Editing an antibody Fv against a death-on-curing family toxin, one step at a time

The target was a type II toxin-antitoxin system death-on-curing family toxin from Gemmata sp. JC673. The binder was an antibody Fv, a heavy-chain variable domain (H:) paired with a light-chain variable domain (L:). Binder residues carry those prefixes, target residues are named as the target's, and numbering runs sequentially along each chain.

Target sequence: MTFLTVEQILEIHTEVIRLHGGDPAVHDHGLIESAAYQPQATFDGRYLNPTLPDMASALGFSLTSNHGFKDGNKRIGFTAMDVFLRLNGYKVEADVDDAERVALAVAAHQMNRNDFTEWVRAHIVPLTTE

Starting design: VH: EVQLVESGGGLVQPGGSLRLSCAASGFTLSSYEMHWVRQAPGKGLEWVAYIRTGTSAISYADSVKGRFTISADTSKNTAYLQMNSLRAEDTAVYYCARDEAGGLVPSSKFYWGQGTLVTVSS VL: DIQMTQSPSSLSASVGDRVTITCRASQSILIFLAWYQQKPGKAPKLLIYSFDTLESGVPSRFSGSRSGTDFTLTISSLQPEDFATYYCQQSFLGPVTFGQGTKVEIK

In silico complex, binder last:
Amino acid sequence: MTFLTVEQILEIHTEVIRLHGGDPAVHDHGLIESAAYQPQATFDGRYLNPTLPDMASALGFSLTSNHGFKDGNKRIGFTAMDVFLRLNGYKVEADVDDAERVALAVAAHQMNRNDFTEWVRAHIVPLTTE
Amino acid sequence: EVQLVESGGGLVQPGGSLRLSCAASGFTLSSYEMHWVRQAPGKGLEWVAYIRTGTSAISYADSVKGRFTISADTSKNTAYLQMNSLRAEDTAVYYCARDEAGGLVPSSKFYWGQGTLVTVSS
Amino acid sequence: DIQMTQSPSSLSASVGDRVTITCRASQSILIFLAWYQQKPGKAPKLLIYSFDTLESGVPSRFSGSRSGTDFTLTISSLQPEDFATYYCQQSFLGPVTFGQGTKVEIK
């Protein structure tokens, strides 16, 4: 299992801002650190998010809803989640408008973690093999 | 339809100058990063410079710093590469490219123009 | 800067052959790798971005894969129109960099 570091998430956010615009400033570095840790969080030697969809949703949800960046929180949430999945042999496959609706709902605190996790589970697929 | 048309190439003596243009159509230039990439005859691709007019972000390859200037005129939807103090090793086809992304999961990918040839020779 | 080391520099293959081209990044670029095809006298054409995603209109015989910092372009069954030079590109960190190119010759 390959996890994203805080440094890698910051680098991905820089790319998000470069491509889509916005202010690259960080509001709260601790919120970014907290989100980055979620996929690998453990209790009593077991992952709190035990499956790949659980880990991916924890990352995407936390980055989107914690608001650690000035701009691009919605985009960094989905981008980092998809990068994490691709590093681990999967990807998000969803209609763009549906993904936007879900990202907005998470950012507005109108979708909880469990509902977001079910959406992720329904929209991840293995990477294309030869 | 998205198009990038480069112009301004030609034959120039060492030490001379040329100004390349990249006329964009089908999109608003200020919404994207615009790049120049060159290719010497029989050689690979070498990145030269980029500009993002919305943020005034500009960067150059070390090989051209101080000699080349990238700019844009958003009213003409055109990017430019001013090339000064030209050397024989600057001989290449010069491409402009738009760096684009899609959806919520961005990825950097170039859309290329057809190129314009610059020959630096006595 | 991130160096992209591409191999082989050239290869010869017959129509119908499976062809693989590799590109190694000098440090992690995560998923941010693109592949371009260039025919003589033409501009590069995007084949694959985000290491495995085919650009619209690209035949399904083209595919991309990743193992750490090693990226592979595969042509499952080489066609006469696939005679070209192929380049990898990273755009994740620092200035954009390209691999040196792989010339594919059809025999």
């Amino acid at each position: 299992m390959t996890f994203l570091t805080v440094e890698q998430i910051l680098e991905i956010h820089t790319e998000v801002i470069r491509l889509h615009g916005g202010d690259p400033a960080v509001h709260d570095h601790g919120l970014i650190e907290s989100a980055a840790y979620q996929p690998q969080a453990t209790f009593d030697g077991r992952y709190l998010n035990p499956t790949l969809p659980d880990m991916a949703s924890a990352l995407g949800f936390s980055l989107t809803s914690n608001h650690g960046f000035k701009d691009g929180n919605k985009r960094i949430g989905f981008t980092a989640m998809d990068v994490f999945l691709r590093l681990n042999g999967y990807k998000v496959e969803a209609d763009v408008d549906d993904a936007e609706r879900v990202a907005l709902a998470v950012a507005a605190h109108q979708m909880n973690r469990n509902d977001f996790t079910e959406w992720v589970r329904a929209h991840i697929v293995p990477l294309t093999t030869e | 339809e998205v198009q990038l048309v480069e112009s301004g190439g030609g034959l120039v003596q060492p030490g001379g100058s040329l100004r390349l243009s990249c006329a964009a159509s089908g999109f608003t230039l200020s919404s994207y990063e615009m790049h120049w990439v060159r290719q010497a005859p029989g050689k690979g691709l070498e990145w030269v410079a980029y500009i993002r007019t919305g943020t005034s972000a500009i960067s150059y390859a070390d090989s051209v710093k101080g000699r080349f200037t990238i700019s844009a005129d958003t009213s003409k939807n055109t990017a430019y590469l001013q090339m000064n103090s030209l050397r024989a090793e600057d001989t290449a086809v010069y491409y402009c490219a738009r760096d684009e992304a899609g959806g919520l999961v961005p990825s950097s990918k170039f859309y290329w123009g057809q190129g314009t040839l610059v020959t630096v020779s006595s | 800067d991130i160096q992209m080391t591409q191999s082989p520099s050239s290869l010869s293959a017959s129509v119908g052959d499976r062809v693989t081209i590799t590109c190694r990044a000098s440090q992690s670029i995560l998923i941010f790798l693109a592949w371009y095809q260039q025919k003589p006298g033409k501009a590069p054409k995007l084949l694959i971005y985000s290491f495995d995603t085919l650009e619209s209109g690209v035949p399904s015989r083209f595919s991309g894969s990743r193992s750490g910092t090693d990226f592979t372009l595969t042509i499952s069954s080489l066609q006469p129109e696939d005679f070209a030079t192929y380049y990898c590109q990273q755009s994740f960190l620092g200035p954009v960099t390209f691999g040196q190119g792989t010339k594919v010759e059809i025999k």

Structures and outcomes alike were computed, not measured: each effect on binding is a judgment drawn from how a structure prediction model rated the interface.

In the starting model, the Fv sat mostly on helices of the target. The third heavy-chain loop, CDR-H3, supplied much of the heavy chain's contact. Its H:L104 lay against the target's K74, F78, A99 and E100, while H:D99 and, from CDR-H1, H:E33 formed salt bridges with the target's R18. The light chain covered a neighboring area. L:L30, L:I31 and L:F32 met a greasy patch around the target's V83, L:F51 rested on the target's R86 and L127, and L:F92 and L:L93 leaned on the target's E11. Each step below edited the running best, which at first was this design.

The first step was H:V105R + L:F92E. H:V105, in CDR-H3, touched the target's D82, and L:F92, in CDR-L3, lay against the target's E11 and I12. The pair was computed to be strongly unfavorable, so the starting design remained the running best. The model could not place the edited binder with confidence, so there were no new contacts to compare. One plausible problem is that L:F92E brought a negative charge toward the target's E11, which is also negative, but the two edits were not separated.

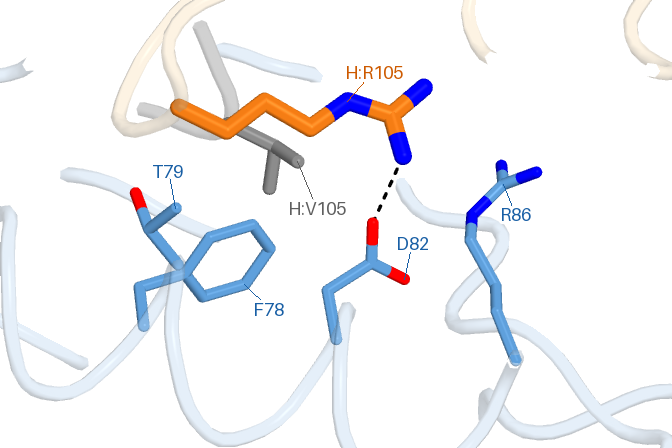
H:V105R, with the old side chain in gray, the new one in orange, and the target's F78, T79, D82 and R86 in blue. These views use one predicted model apiece and draw its polar contacts as dashes; the text counts only contacts that most of the models share.

The next step was a single edit, L:I31V. L:I31, in CDR-L1, touched the target's V83 and R86. With valine there, the design was expected to be a much stronger binder, and it became the running best. L:V31 kept both contacts and added the target's L87. Nearby, the backbone of L:S50 hydrogen-bonded to the target's R86, and L:D52 gained a salt bridge with the target's K91, while L:L30 lost its contact with the target's L4. The slightly smaller nonpolar side chain may simply have fitted better, though the contacts only partly account for so large an effect.

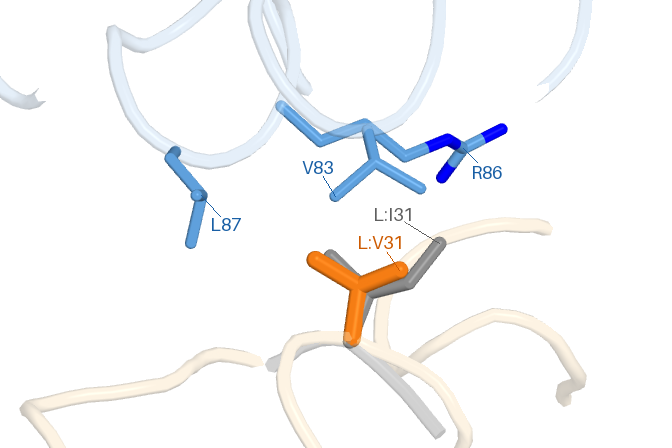
L:I31V, with the target's V83, R86 and L87.

L:F92Y + L:L93R came next, both in CDR-L3. L:F92 still lay against the target's E11 and I12, and L:L93 against E11. Predicted affinity rose, and both edits were carried forward. L:Y92 kept its contact with the target's E11 but not with I12, and L:R93 formed a salt bridge with E11. Pairing a positive side chain with that acid probably helped, although the step does not show how much each edit contributed.

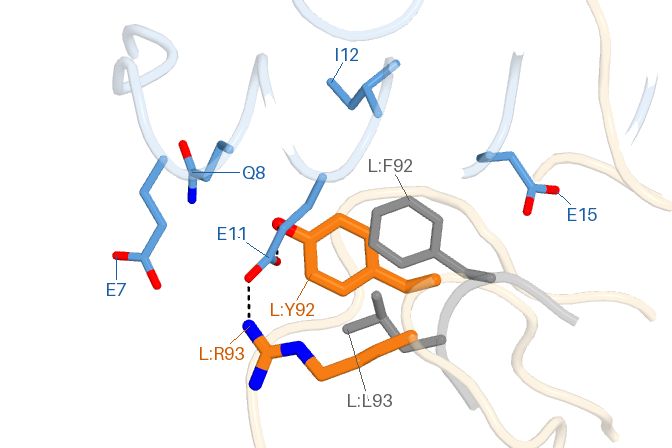
L:F92Y and L:L93R, with the target's E7, Q8, E11, I12 and E15.

The following step was H:E33Y + L:S28R. H:E33 both touched the target's R18 and formed a salt bridge with it. L:S28, in CDR-L1, made only slight contact with the target's Q8. This version was expected to be a weaker binder than the running best, which stayed unchanged. L:R28 gained a salt bridge with the target's E11, but H:Y33 kept only the touching contact with R18, and H:R52 lost a hydrogen bond to the backbone of the target's L19. Tyrosine carries no negative charge to pair with R18, which may have outweighed the gain at E11.

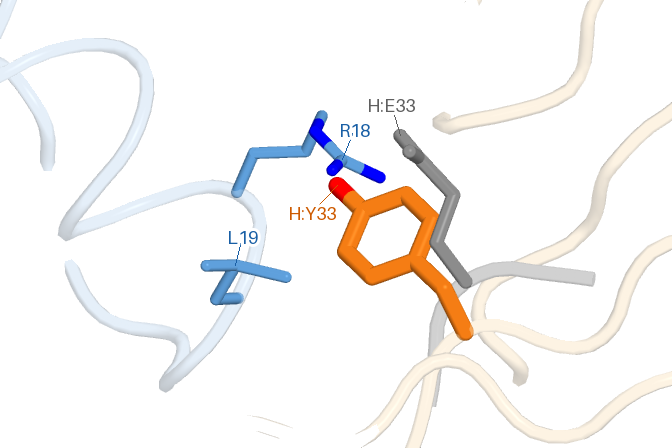
H:E33Y, with the target's R18 and L19.

H:S107Y was then tried alone. H:S107, in CDR-H3, had only marginal contact with the target's E15 and L19. Predicted affinity was essentially unchanged, and the edit was not kept. H:Y107 did find partners, hydrogen-bonding to the target's D82 and lying against D82 and V83. Elsewhere, however, H:D99 lost its salt bridge with the target's R18, and H:R52 lost a hydrogen bond to that residue's backbone. These losses may have offset what the larger, polar-tipped ring gained.

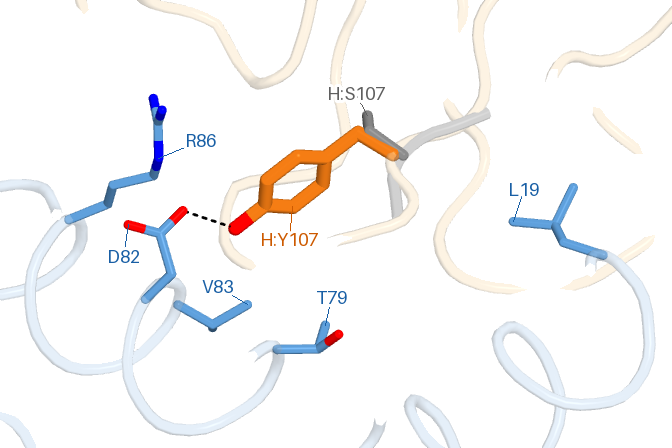
H:S107Y, with the target's L19, T79, D82, V83 and R86.

Three light-chain edits followed together: L:L30M + L:T53L + L:R93H. L:L30 sat against the target's Q8, I12 and V83. L:T53, in CDR-L2, hydrogen-bonded to the target's R86, and L:R93 held its salt bridge with E11. The combination was computed to be highly unfavorable, and the running best stood. Again the model gave no reliable placement from which to read new contacts. Leucine at L:53 has no polar side-chain group to replace the hydrogen bond to R86, which may be part of the cost, but the step cannot assign blame among the three.

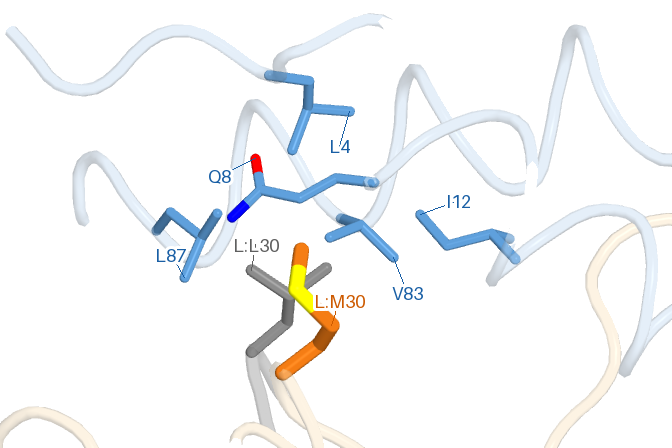
L:L30M, with the target's L4, Q8, I12, V83 and L87.

The next edit, L:T53D, returned to the same CDR-L2 position by itself, where L:T53 hydrogen-bonded to the target's R86. The result was neutral: predicted affinity barely moved, and threonine stayed. L:D53 formed salt bridges with the target's R86 and K91, and L:D52 gained contact with T128. Those contacts look attractive on paper and do not explain the absence of a gain. Perhaps a second acid added little because L:D52 was already close by.

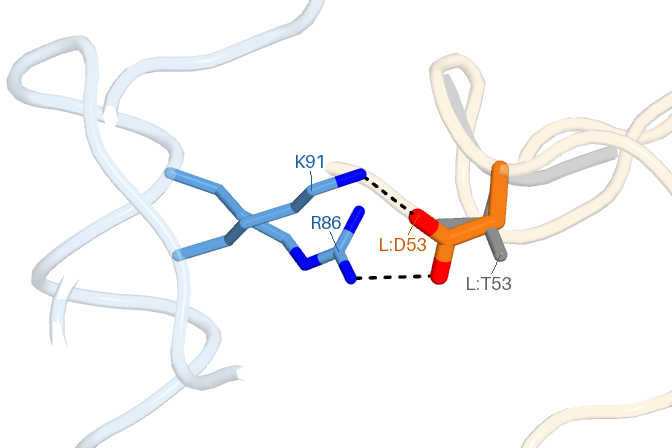
L:T53D, with the target's R86 and K91.

H:L104W + L:T53Q + L:Y92L came next. H:L104 lay against the target's F78, A99 and A103, L:T53 hydrogen-bonded to R86, and L:Y92 touched E11. The design was expected to be a far weaker binder, and none of the edits was kept. H:W104 reached the target's K74, R75, F78, E100 and A103 but lost A99. L:Q53 touched R86 without the hydrogen bond, and L:L92 still met E11. Close by, H:P106 let go of the target's V16 and H20, and H:V105 let go of T79. The bulk of tryptophan may have disturbed its neighbors, though three edits were in play.

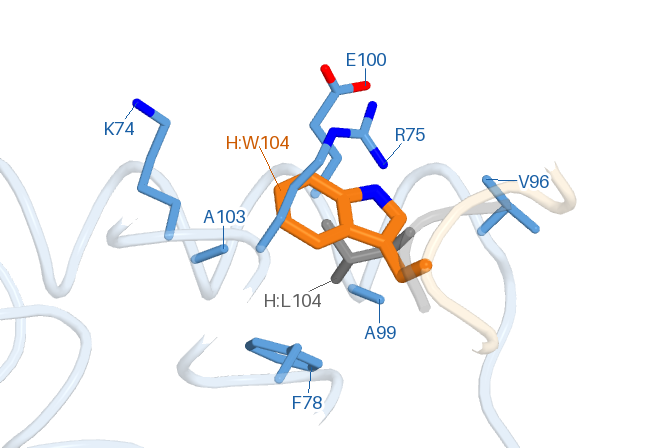
H:L104W, with the target's K74, R75, F78, V96, A99, E100 and A103.

Another CDR-H3 combination followed: H:A101Y + H:G103S + H:S107Y. H:A101 touched the target's L19 and H20, H:G103 came only just within reach of H20, and H:S107 still had little contact with E15 and L19. Predicted affinity rose, and all three edits entered the running best. H:Y101 lay against H20, the backbone of H:S103 hydrogen-bonded to the target's R75, and H:Y107 hydrogen-bonded to D82 and touched V83. Since H:S107Y alone had been neutral, the gain probably came from the other two edits or from the combination. Larger, more polar side chains may suit this mixed surface.

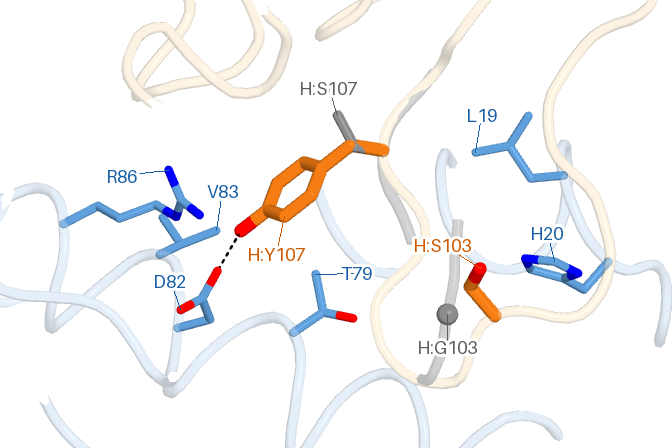
H:S107Y and H:G103S, with the target's L19, H20, T79, D82, V83 and R86.

L:F51R was the next single edit. L:F51, in CDR-L2, rested on the target's R86 and L127. The change was computed to be severely unfavorable, and phenylalanine stayed. L:R51 made only faint contact with those two residues. L:D52 shifted its salt bridge from the target's K91 to R86, and framework residue L:R18 lost its salt bridge with the target's E130. The likely reason is charge: arginine put a positive group beside the target's positive R86.

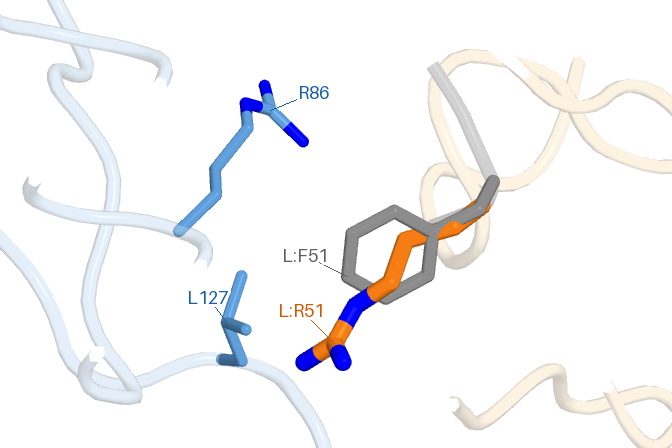
L:F51R, with the target's R86 and L127.

The step after that was H:R52K + H:L104Y + L:R93N. H:R52, in CDR-H2, hydrogen-bonded to the backbone of the target's R18 and H20 and lay against H20. H:L104 covered the target's K74, R75, F78, A99 and A103, and L:R93 kept its salt bridge with E11. This version was expected to be a weaker binder and was set aside. H:K52 hydrogen-bonded to the backbone of L19 instead, H:Y104 touched K74, F78, E100 and A103, and L:N93 came only near E15. L:Y92 did gain a hydrogen bond to E11. Uncharged asparagine could not keep the salt bridge, one likely cost among three edits.

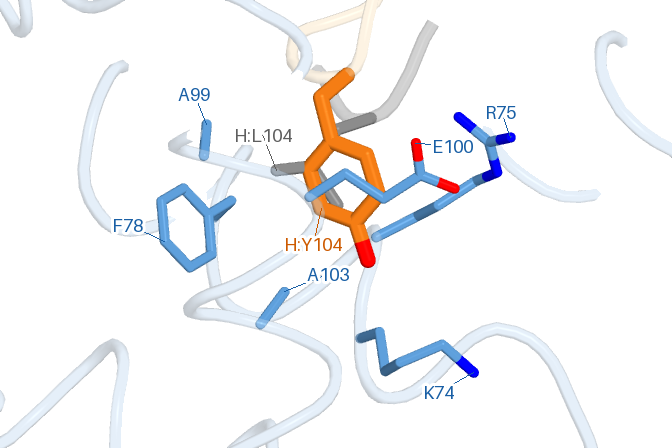
H:L104Y, with the target's K74, R75, F78, A99, E100 and A103.

H:E33S + H:G102M came next. H:E33 held its salt bridge with the target's R18, while H:G102, in CDR-H3, made little contact with H20 and R75. Predicted affinity held level, so the running best was retained. H:S33 hydrogen-bonded to the backbone of R18, H:H35 gained a hydrogen bond to R18, and H:M102 found no lasting partner. The new hydrogen bonds may have made up for the lost salt bridge, which tyrosine at H:33 had not managed.

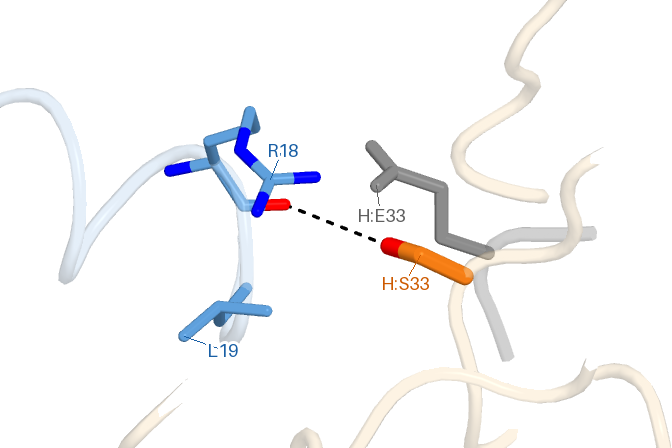
H:E33S, with the target's R18 and L19.

L:D52E + L:Y92K followed. L:D52 formed a salt bridge with the target's K91, touched L127 and hydrogen-bonded to the backbone of T128, while L:Y92 lay against E11. The outcome was about even, and neither edit was adopted. L:E52 kept those interactions and added a salt bridge with R86, and L:K92 formed one with E11. On the heavy chain, though, H:D99 lost its salt bridge with R18, and H:R52 lost its hydrogen bond to the R18 backbone, which may have canceled the gains.

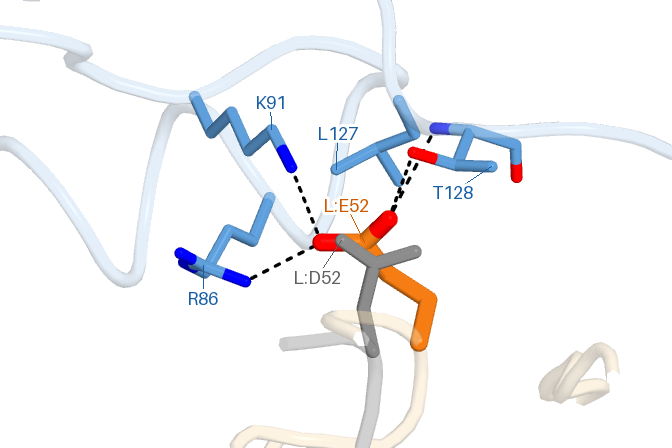
L:D52E, with the target's R86, K91, L127 and T128.

The last step was L:L30W + L:S91D. L:L30 touched the target's L4, Q8, I12 and V83, and L:S91, in CDR-L3, had only a glancing contact with E15. The pair was expected to be a much weaker binder, so the running best did not change. L:W30 kept all four contacts, added L87 and hydrogen-bonded to E11, while L:D91 only skimmed R18 and L19. The local contacts do not explain the drop. Across the interface, H:E33 lost both its contacts with R18, so the bulkier tryptophan may have upset the wider fit.

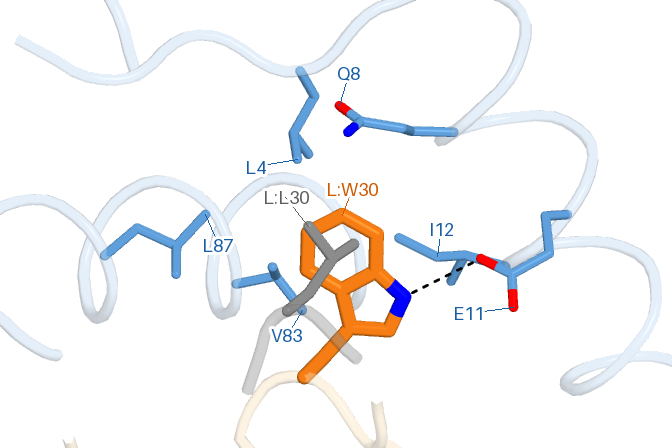
L:L30W, with the target's L4, Q8, E11, I12, V83 and L87.

The overall best was therefore the design that emerged from the step adding H:A101Y, H:G103S and H:S107Y, on top of L:I31V, L:F92Y and L:L93R. It was expected to be a far stronger binder than the starting design.

Final design: VH: EVQLVESGGGLVQPGGSLRLSCAASGFTLSSYEMHWVRQAPGKGLEWVAYIRTGTSAISYADSVKGRFTISADTSKNTAYLQMNSLRAEDTAVYYCARDEYGSLVPYSKFYWGQGTLVTVSS VL: DIQMTQSPSSLSASVGDRVTITCRASQSILVFLAWYQQKPGKAPKLLIYSFDTLESGVPSRFSGSRSGTDFTLTISSLQPEDFATYYCQQSYRGPVTFGQGTKVEIK

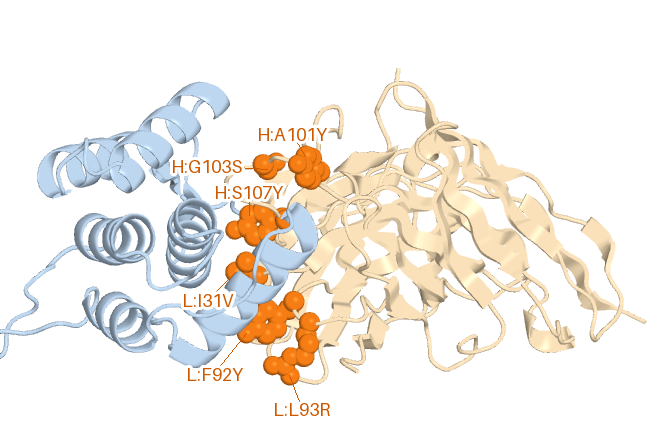
The whole final complex, with the target in pale blue, the binder in pale orange, and side chains that differ from the start shown as orange spheres.

What did the predictions favor against this target? The clearest lessons came from single edits. L:31 favored valine, a compact nonpolar side chain, beside the target's V83, R86 and L87. L:51 favored phenylalanine over arginine, so a positive charge beside the target's R86 is best avoided. L:53 accepted threonine or aspartate equally.

Other lessons are less certain because edits came together. The target's E11 seemed to want a positive partner, and arginine at L:93 supplied it; histidine and asparagine there appeared only in losing combinations. At L:92, tyrosine served well and lysine was tolerated alongside L:D52E, but an acid facing E11 looks risky. L:52 wants a negative side chain for the target's K91, and glutamate seemed to do as well as aspartate.

On the heavy chain, H:33 favored a side chain that bonds to the target's R18, either glutamate or, alongside H:G102M, serine. Leucine held its place at both H:104 and L:30, where every replacement tried belonged to a losing combination, so extra bulk there deserves caution. Tyrosines at H:101 and H:107, with serine at H:103, were favored as a set, but H:S107Y alone was neutral. A new contact, then, is not enough by itself: the predictions favored edits that added contacts while leaving the rest of the interface in place.